The target was a DUF35 domain-containing protein from Actinomycetaceae.

Target sequence: MATPVWVTGDIIAITYPGAPGGNGAHTPEVRIAVETTAGLLTLIFQGRRTIDCVRVGDRIRARIVPLRRRGVLVAYNPEYIVL

Starting minibinder sequence: DDDDEDDEELYLLIELQRKFIQAYRSLKEIAEDPSSPPEVIRRARRRLRIVFPIMTRISEALFRLLEEQ

Predicted structure:
Amino acid sequence: MATPVWVTGDIIAITYPGAPGGNGAHTPEVRIAVETTAGLLTLIFQGRRTIDCVRVGDRIRARIVPLRRRGVLVAYNPEYIVL
Amino acid sequence: DDDDEDDEELYLLIELQRKFIQAYRSLKEIAEDPSSPPEVIRRARRRLRIVFPIMTRISEALFRLLEEQ
Repeated sequence: MATPVWVTGDIIAITYPGAPGGNGAHTPEVRIAVETTAGLLTLIFQGRRTIDCVRVGDRIRARIVPLRRRGVLVAYNPEYIVL
Repeated sequence: DDDDEDDEELYLLIELQRKFIQAYRSLKEIAEDPSSPPEVIRRARRRLRIVFPIMTRISEALFRLLEEQ
């Protein structure tokens, strides 16, 4: 019975598959760190090498089912809107 | 090894990135304003070329810390 919620925040970090210092994963992922009033949120987009029209410094609104890993909210393949 | 020191490093990087994001937003607004003089636009674009790579390196450092936790 998880209820999705919309969370808004600032994108403070993005990492792409094959970034400097990273190893290529078998399944590519784009990870986005978002600073929100509820704390830090990591968005993980599986199966992508890029994500259009998203940059560090943008505001983003994402529809997530809250899941905590070590105190950080994590969401996989969420719906989102860049503001 | 101290968890408090790891949290402090994460917090400091987030605060630093926030400041660079504010600078980035200000410079982008200037560079995209059609009423800005061409010399002002050119200067803003030059500064963006400096700011953006720094933001990228901070982004990589942030994810290293997040993945270690």

All structures and binding effects reported here were computed, and none was measured.

The first design carried L66->K, which sharply lowered predicted affinity relative to the starting binder. L66, in the binder's second helix, had rested against target L40, and the lysine variant could not be placed reliably. A charged side chain probably suited this nonpolar contact poorly.

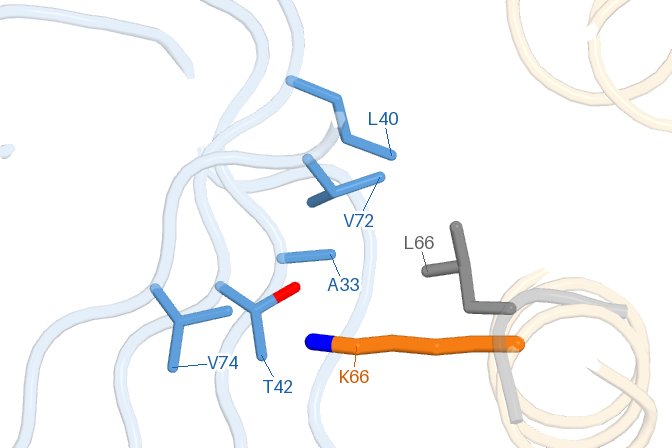
L66->K overlaid on the earlier pose, with the old side chain gray, the new one orange and target residues, including A33 and L40, blue. Each close-up shows one of several predicted models, with close polar atoms joined by dashes; the discussion ignores those that don't recur across predictions.

I14->H/Q69->Y was expected to weaken binding. Binder I14, in the first helix, had touched target I12, while the backbone of the terminal Q69 had hydrogen-bonded to target R70. No dependable complex emerged. Loss of the aliphatic contact was a plausible cause, although the mutations were not separated.

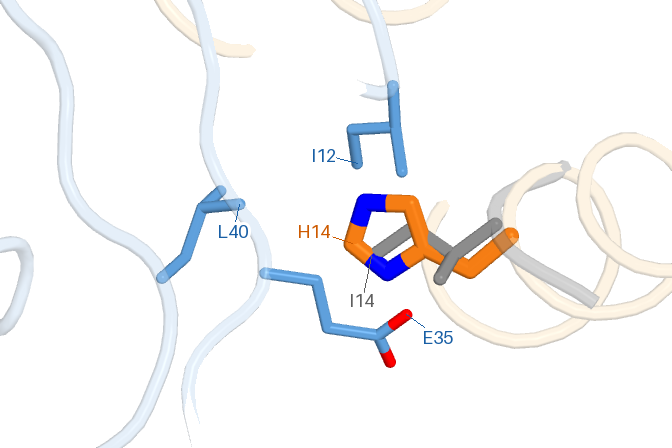
I14->H superimposed on the earlier pose near target I12, E35 and L40.

The F63->K/E68->D variant, modelled with the target, seemed to bind about as well as the running best and was not retained. F63, in the second helix, had covered target A13, I14, T15, R31, I32 and A33; lysine kept only T15. Position 68 made no stable contact with either side chain. Binder I14 gained contact with target E35, and binder L66 lost target L40. The contacts did not explain why reduced coverage was tolerated.

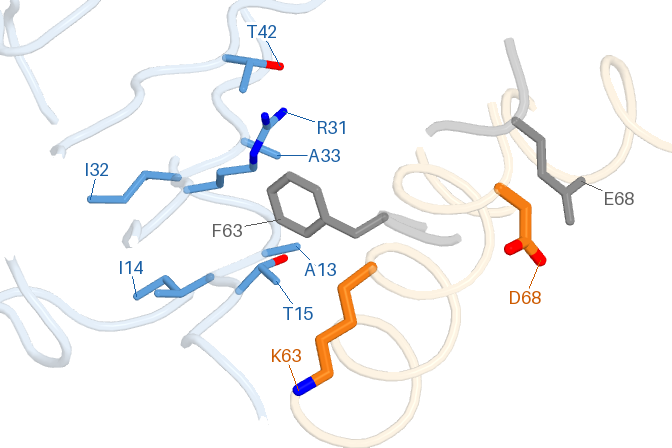
F63->K/E68->D with target residues including A13, T15, R31 and A33.

Against the running best, I14->D was predicted to be weaker. Binder I14 had leaned on target I12, whereas the variant had no reliable placement. Aspartate may have been disfavored beside both that hydrophobic residue and the acidic target E35.

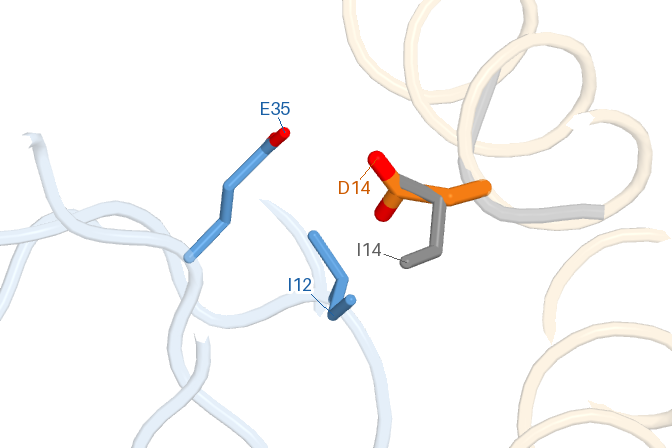
I14->D overlaid on the earlier pose beside target I12 and E35.

For I21->P/L62->Y, the computed advantage lay heavily with the running best. Binder I21 had nestled against target I12, V56 and G57, and binder L62 against target A13. The variant's binding mode was unresolved. Proline may have distorted the first helix, or tyrosine may have crowded the interface.

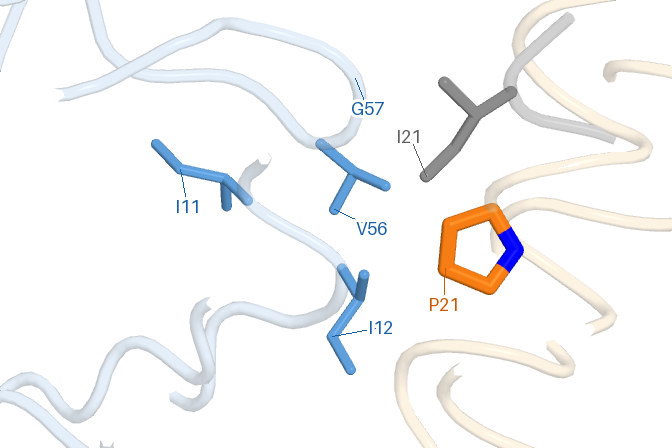
I21->P with target I11, I12, V56 and G57.

With R18->I, predicted affinity fell steeply. R18, in the first helix, had formed a salt bridge with target E35, and no convincing complex was obtained with isoleucine. This suggested that the charge pair helped anchor the helix.

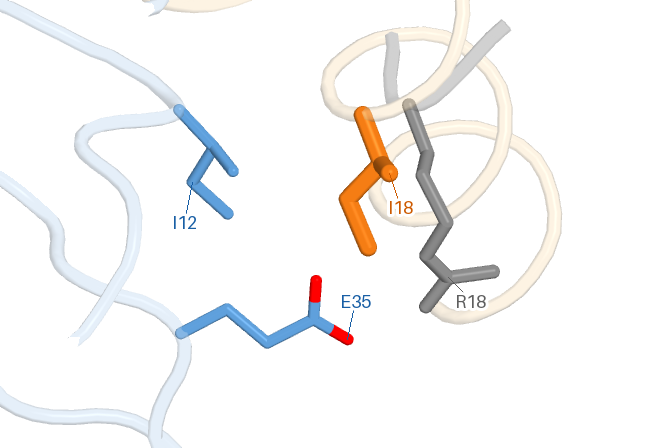
R18->I superimposed on the earlier pose near target I12 and E35.

F63->M was expected to improve binding greatly, and this design became the running best. Methionine touched the same target residues as phenylalanine: A13, I14, T15, R31, I32 and A33. Contacts alone therefore did not account for the gain. A flexible, nonpolar chain may have fitted these strands better than either a rigid ring or the charged lysine.

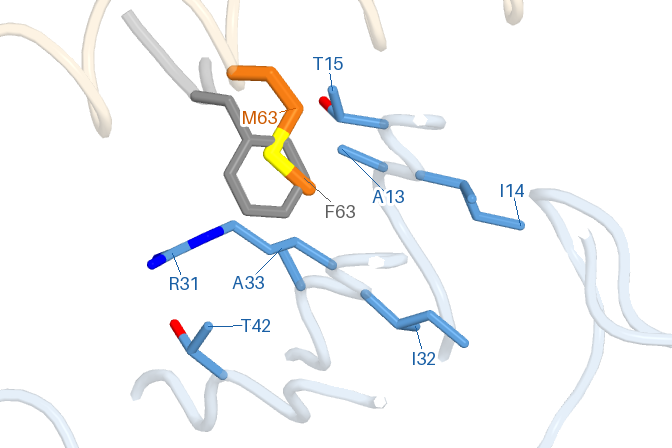
F63->M with target residues including A13, I14, T15, R31 and A33.

Modelled on this new background, the I21->R variant appeared to be a far weaker binder. Isoleucine had contacted target I12 and G57. With arginine, the binder adopted a different pose, in which R21 formed a salt bridge with target E35, touched G39 and hydrogen-bonded to the T36 backbone. These interactions apparently did not compensate for leaving the original arrangement.

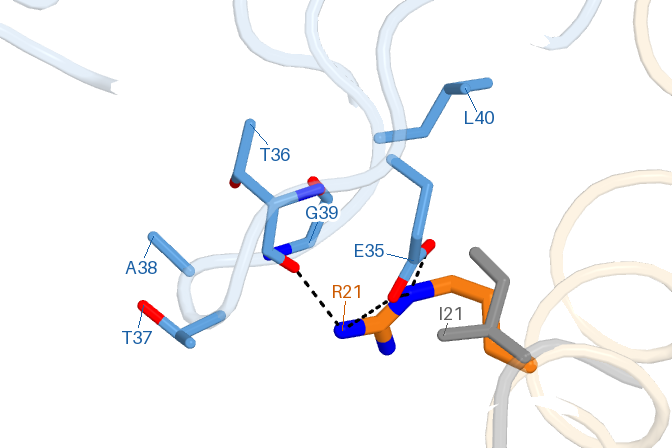
I21->R near target E35, T36 and G39, with the old binder laid onto the new pose.

Compared with the running best, I21->W was predicted to be much weaker. The isoleucine contacts with target I12 and G57 gave way to an uncertain placement. Tryptophan was probably too bulky for a site so close to the target backbone.

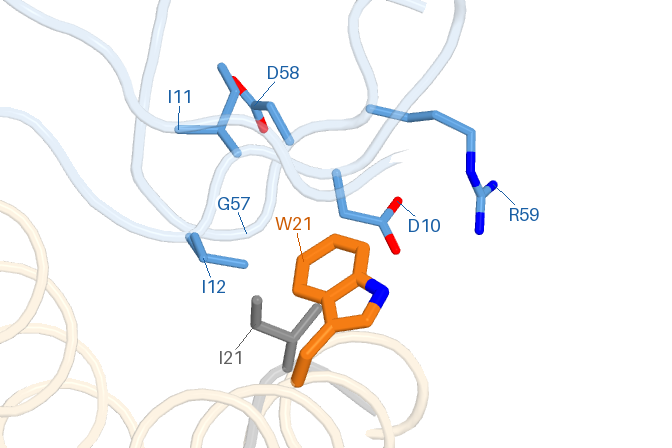
I21->W overlaid on the earlier pose near target D10, I12 and G57.

For R25->P/M55->Q, the predicted advantage went to the running best. Proline removed the salt bridge from binder R25 to target D10 and its hydrogen bond to the target G57 backbone. Glutamine at binder position 55 kept the contact with target V56. Packing also shifted: binder L10 reached target L40, and binder Q17 and I21 reached target V56, while binder Y24, L62 and M63 lost target G57, I12 and I14, respectively. Loss of the arginine was a likely contributor, but was not isolated here.

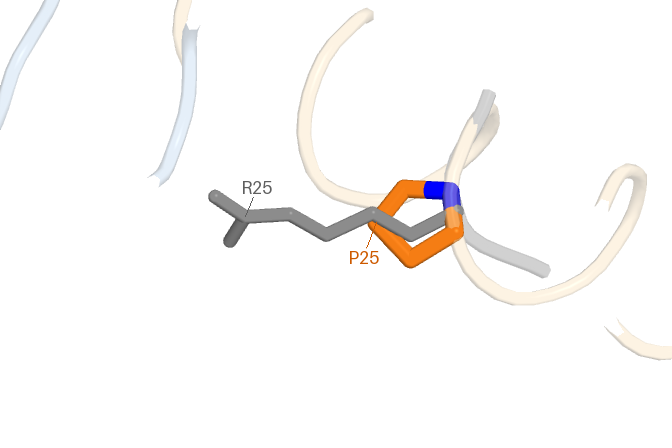
R25->P, with the old binder laid onto the new pose and no target residue close enough to draw.

R25->A alone lowered computed affinity severely and left the complex poorly defined. Alanine could replace neither the bridge to target D10 nor the hydrogen bond to target G57. These bonds seemed to outweigh any repulsion between R25 and the nearby target R59. Why the proline-containing design had suffered less was unclear.

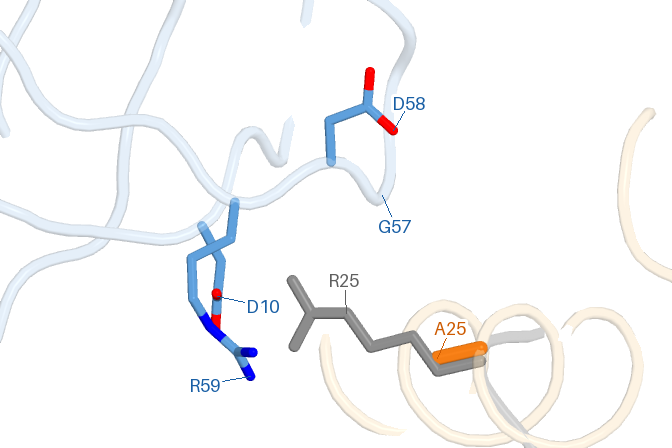
R25->A superimposed on the earlier pose near target D10, G57, D58 and R59.

I14->L/T56->D was expected to improve binding, and both mutations joined F63->M in the running best. T56, in the second helix, had lacked a stable contact, whereas aspartate formed a salt bridge with target R55. Binder I14 had rested on target I12, but leucine only grazed I12, E35 and L40. Binder Y24 gained a hydrogen bond to target D58, while binder L62 and M63 lost target A13 and I32, respectively. The new charge pair offered a plausible explanation, although neither mutation was tested alone.

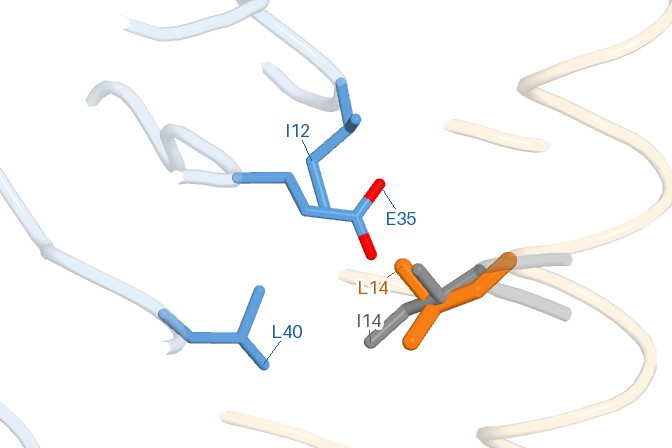
I14->L with target I12, E35 and L40.

The modelled R25->E/L62->F variant appeared to bind far more weakly and had no trustworthy pose. Binder R25 had engaged target D10, G57 and R59, and binder L62 had touched target I12. Glutamate probably repelled target D10, in keeping with the earlier losses on replacing R25, though the larger phenylalanine may also have contributed.

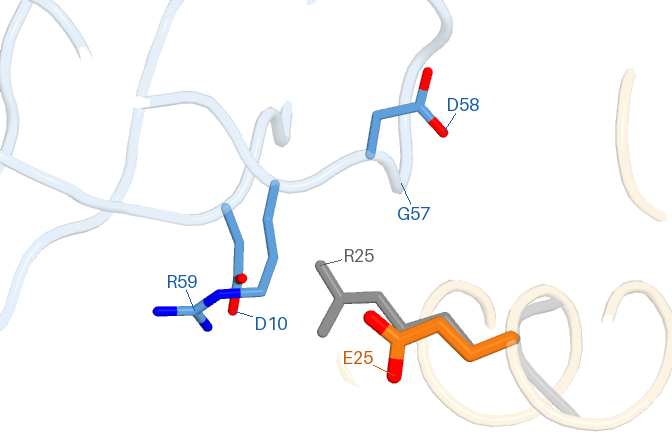
R25->E overlaid on the earlier pose beside target D10, G57, D58 and R59.

Against the running best, I21->R/R46->K was predicted to be roughly equivalent and was not carried forward. Binder R21 gave up target I12, kept G57 and formed salt bridges with D10 and E35. Position 46 had no lasting contact before or after. Binder Y24 gained packing against target D58, and binder Q69 lost its hydrogen bond to target R70. The new bridges may have offset the lost hydrophobic contact. The contrast with the earlier I21->R design suggested that arginine's effect depended on the surrounding sequence.

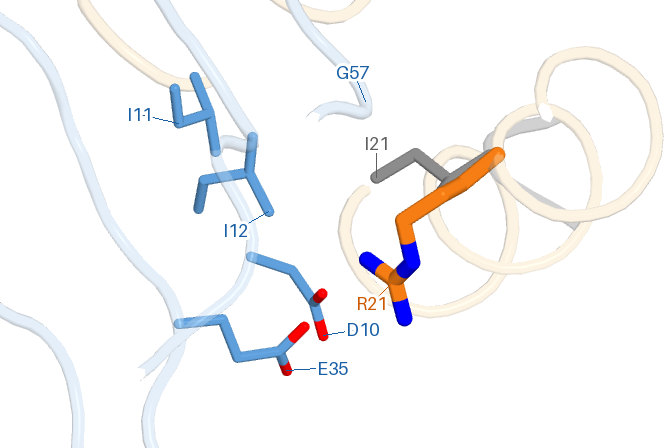
I21->R with target D10, I11, I12, E35 and G57.

For L14->Y/R25->A, the computed comparison strongly favored the running best. Binder L14 had brushed target I12, E35 and L40, and binder R25 had bonded to target D10 and G57; the variant could not be positioned with confidence. Because R25->A had already been very damaging alone, the result said little about tyrosine.

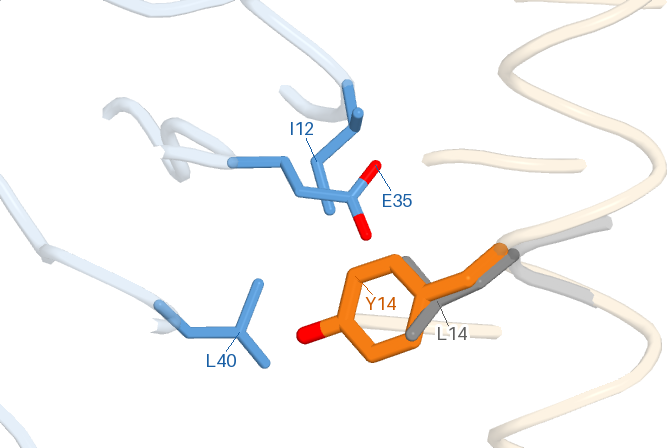
L14->Y superimposed on the earlier pose near target I12, E35 and L40.

With P38->E, predicted affinity was neither clearly raised nor lowered, and the mutation was not kept. Neither residue at this second-helix position made a persistent target contact, which probably explained the tolerance. Binder M63 regained target I32 without evident benefit.

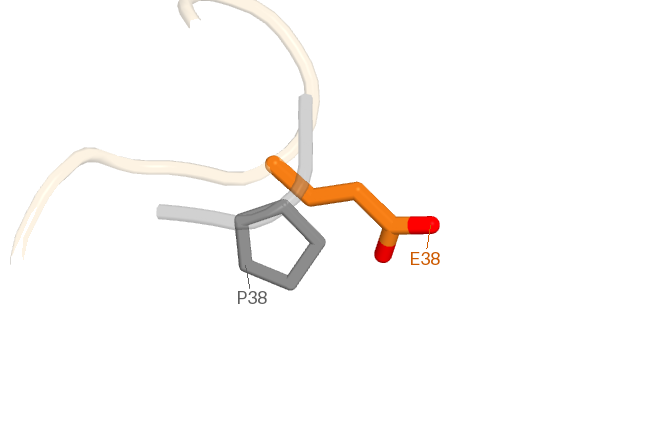
P38->E, with no target residue close enough to draw.

The best design overall carried I14->L/T56->D/F63->M. It had a confidently modelled interface and was predicted to bind far better than the starting binder.

Final sequence: DDDDEDDEELYLLLELQRKFIQAYRSLKEIAEDPSSPPEVIRRARRRLRIVFPIMDRISEALMRLLEEQ

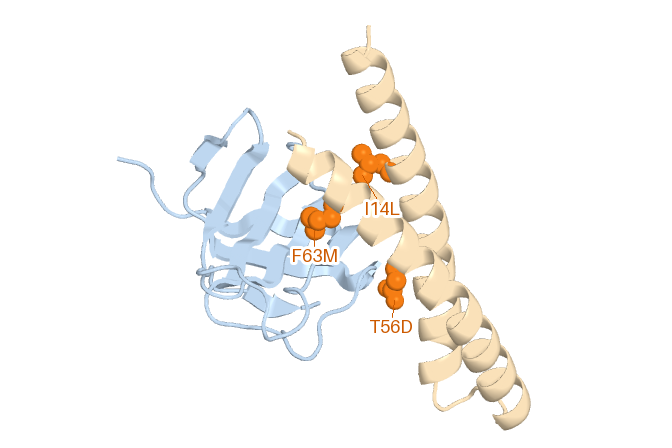
The final complex, with the target pale blue, the binder pale orange and the side chains of I14->L/T56->D/F63->M as orange spheres.

The predictions favored medium-sized nonpolar side chains against the target's strands, bordered by complementary charges. Methionine at binder position 63, over target A13, I14, T15 and R31, gave the only gain traceable to a single mutation. Isoleucine suited position 21, beside target I12 and G57, leucine suited position 66, and aliphatic residues fared best at position 14. Binder R18 and R25, paired with target E35 and D10, appeared especially important. An acidic residue at position 56, facing target R55, was favored in combination with L14.

Other contacts were present but not tested individually. Binder Q17 and S59 hydrogen-bonded to the backbones of target I12 and I14, binder Y24 and K28 engaged target D58, and binder F52, M55 and L62 lay against target R55, V56 and I12, respectively.

The predictions argued against replacing R18 or R25, and against aspartate at binder position 14, lysine at 66 and tryptophan at 21. Arginine at 21 was neutral at best. Proline within the first helix also looked unfavorable, although it was only examined alongside other mutations.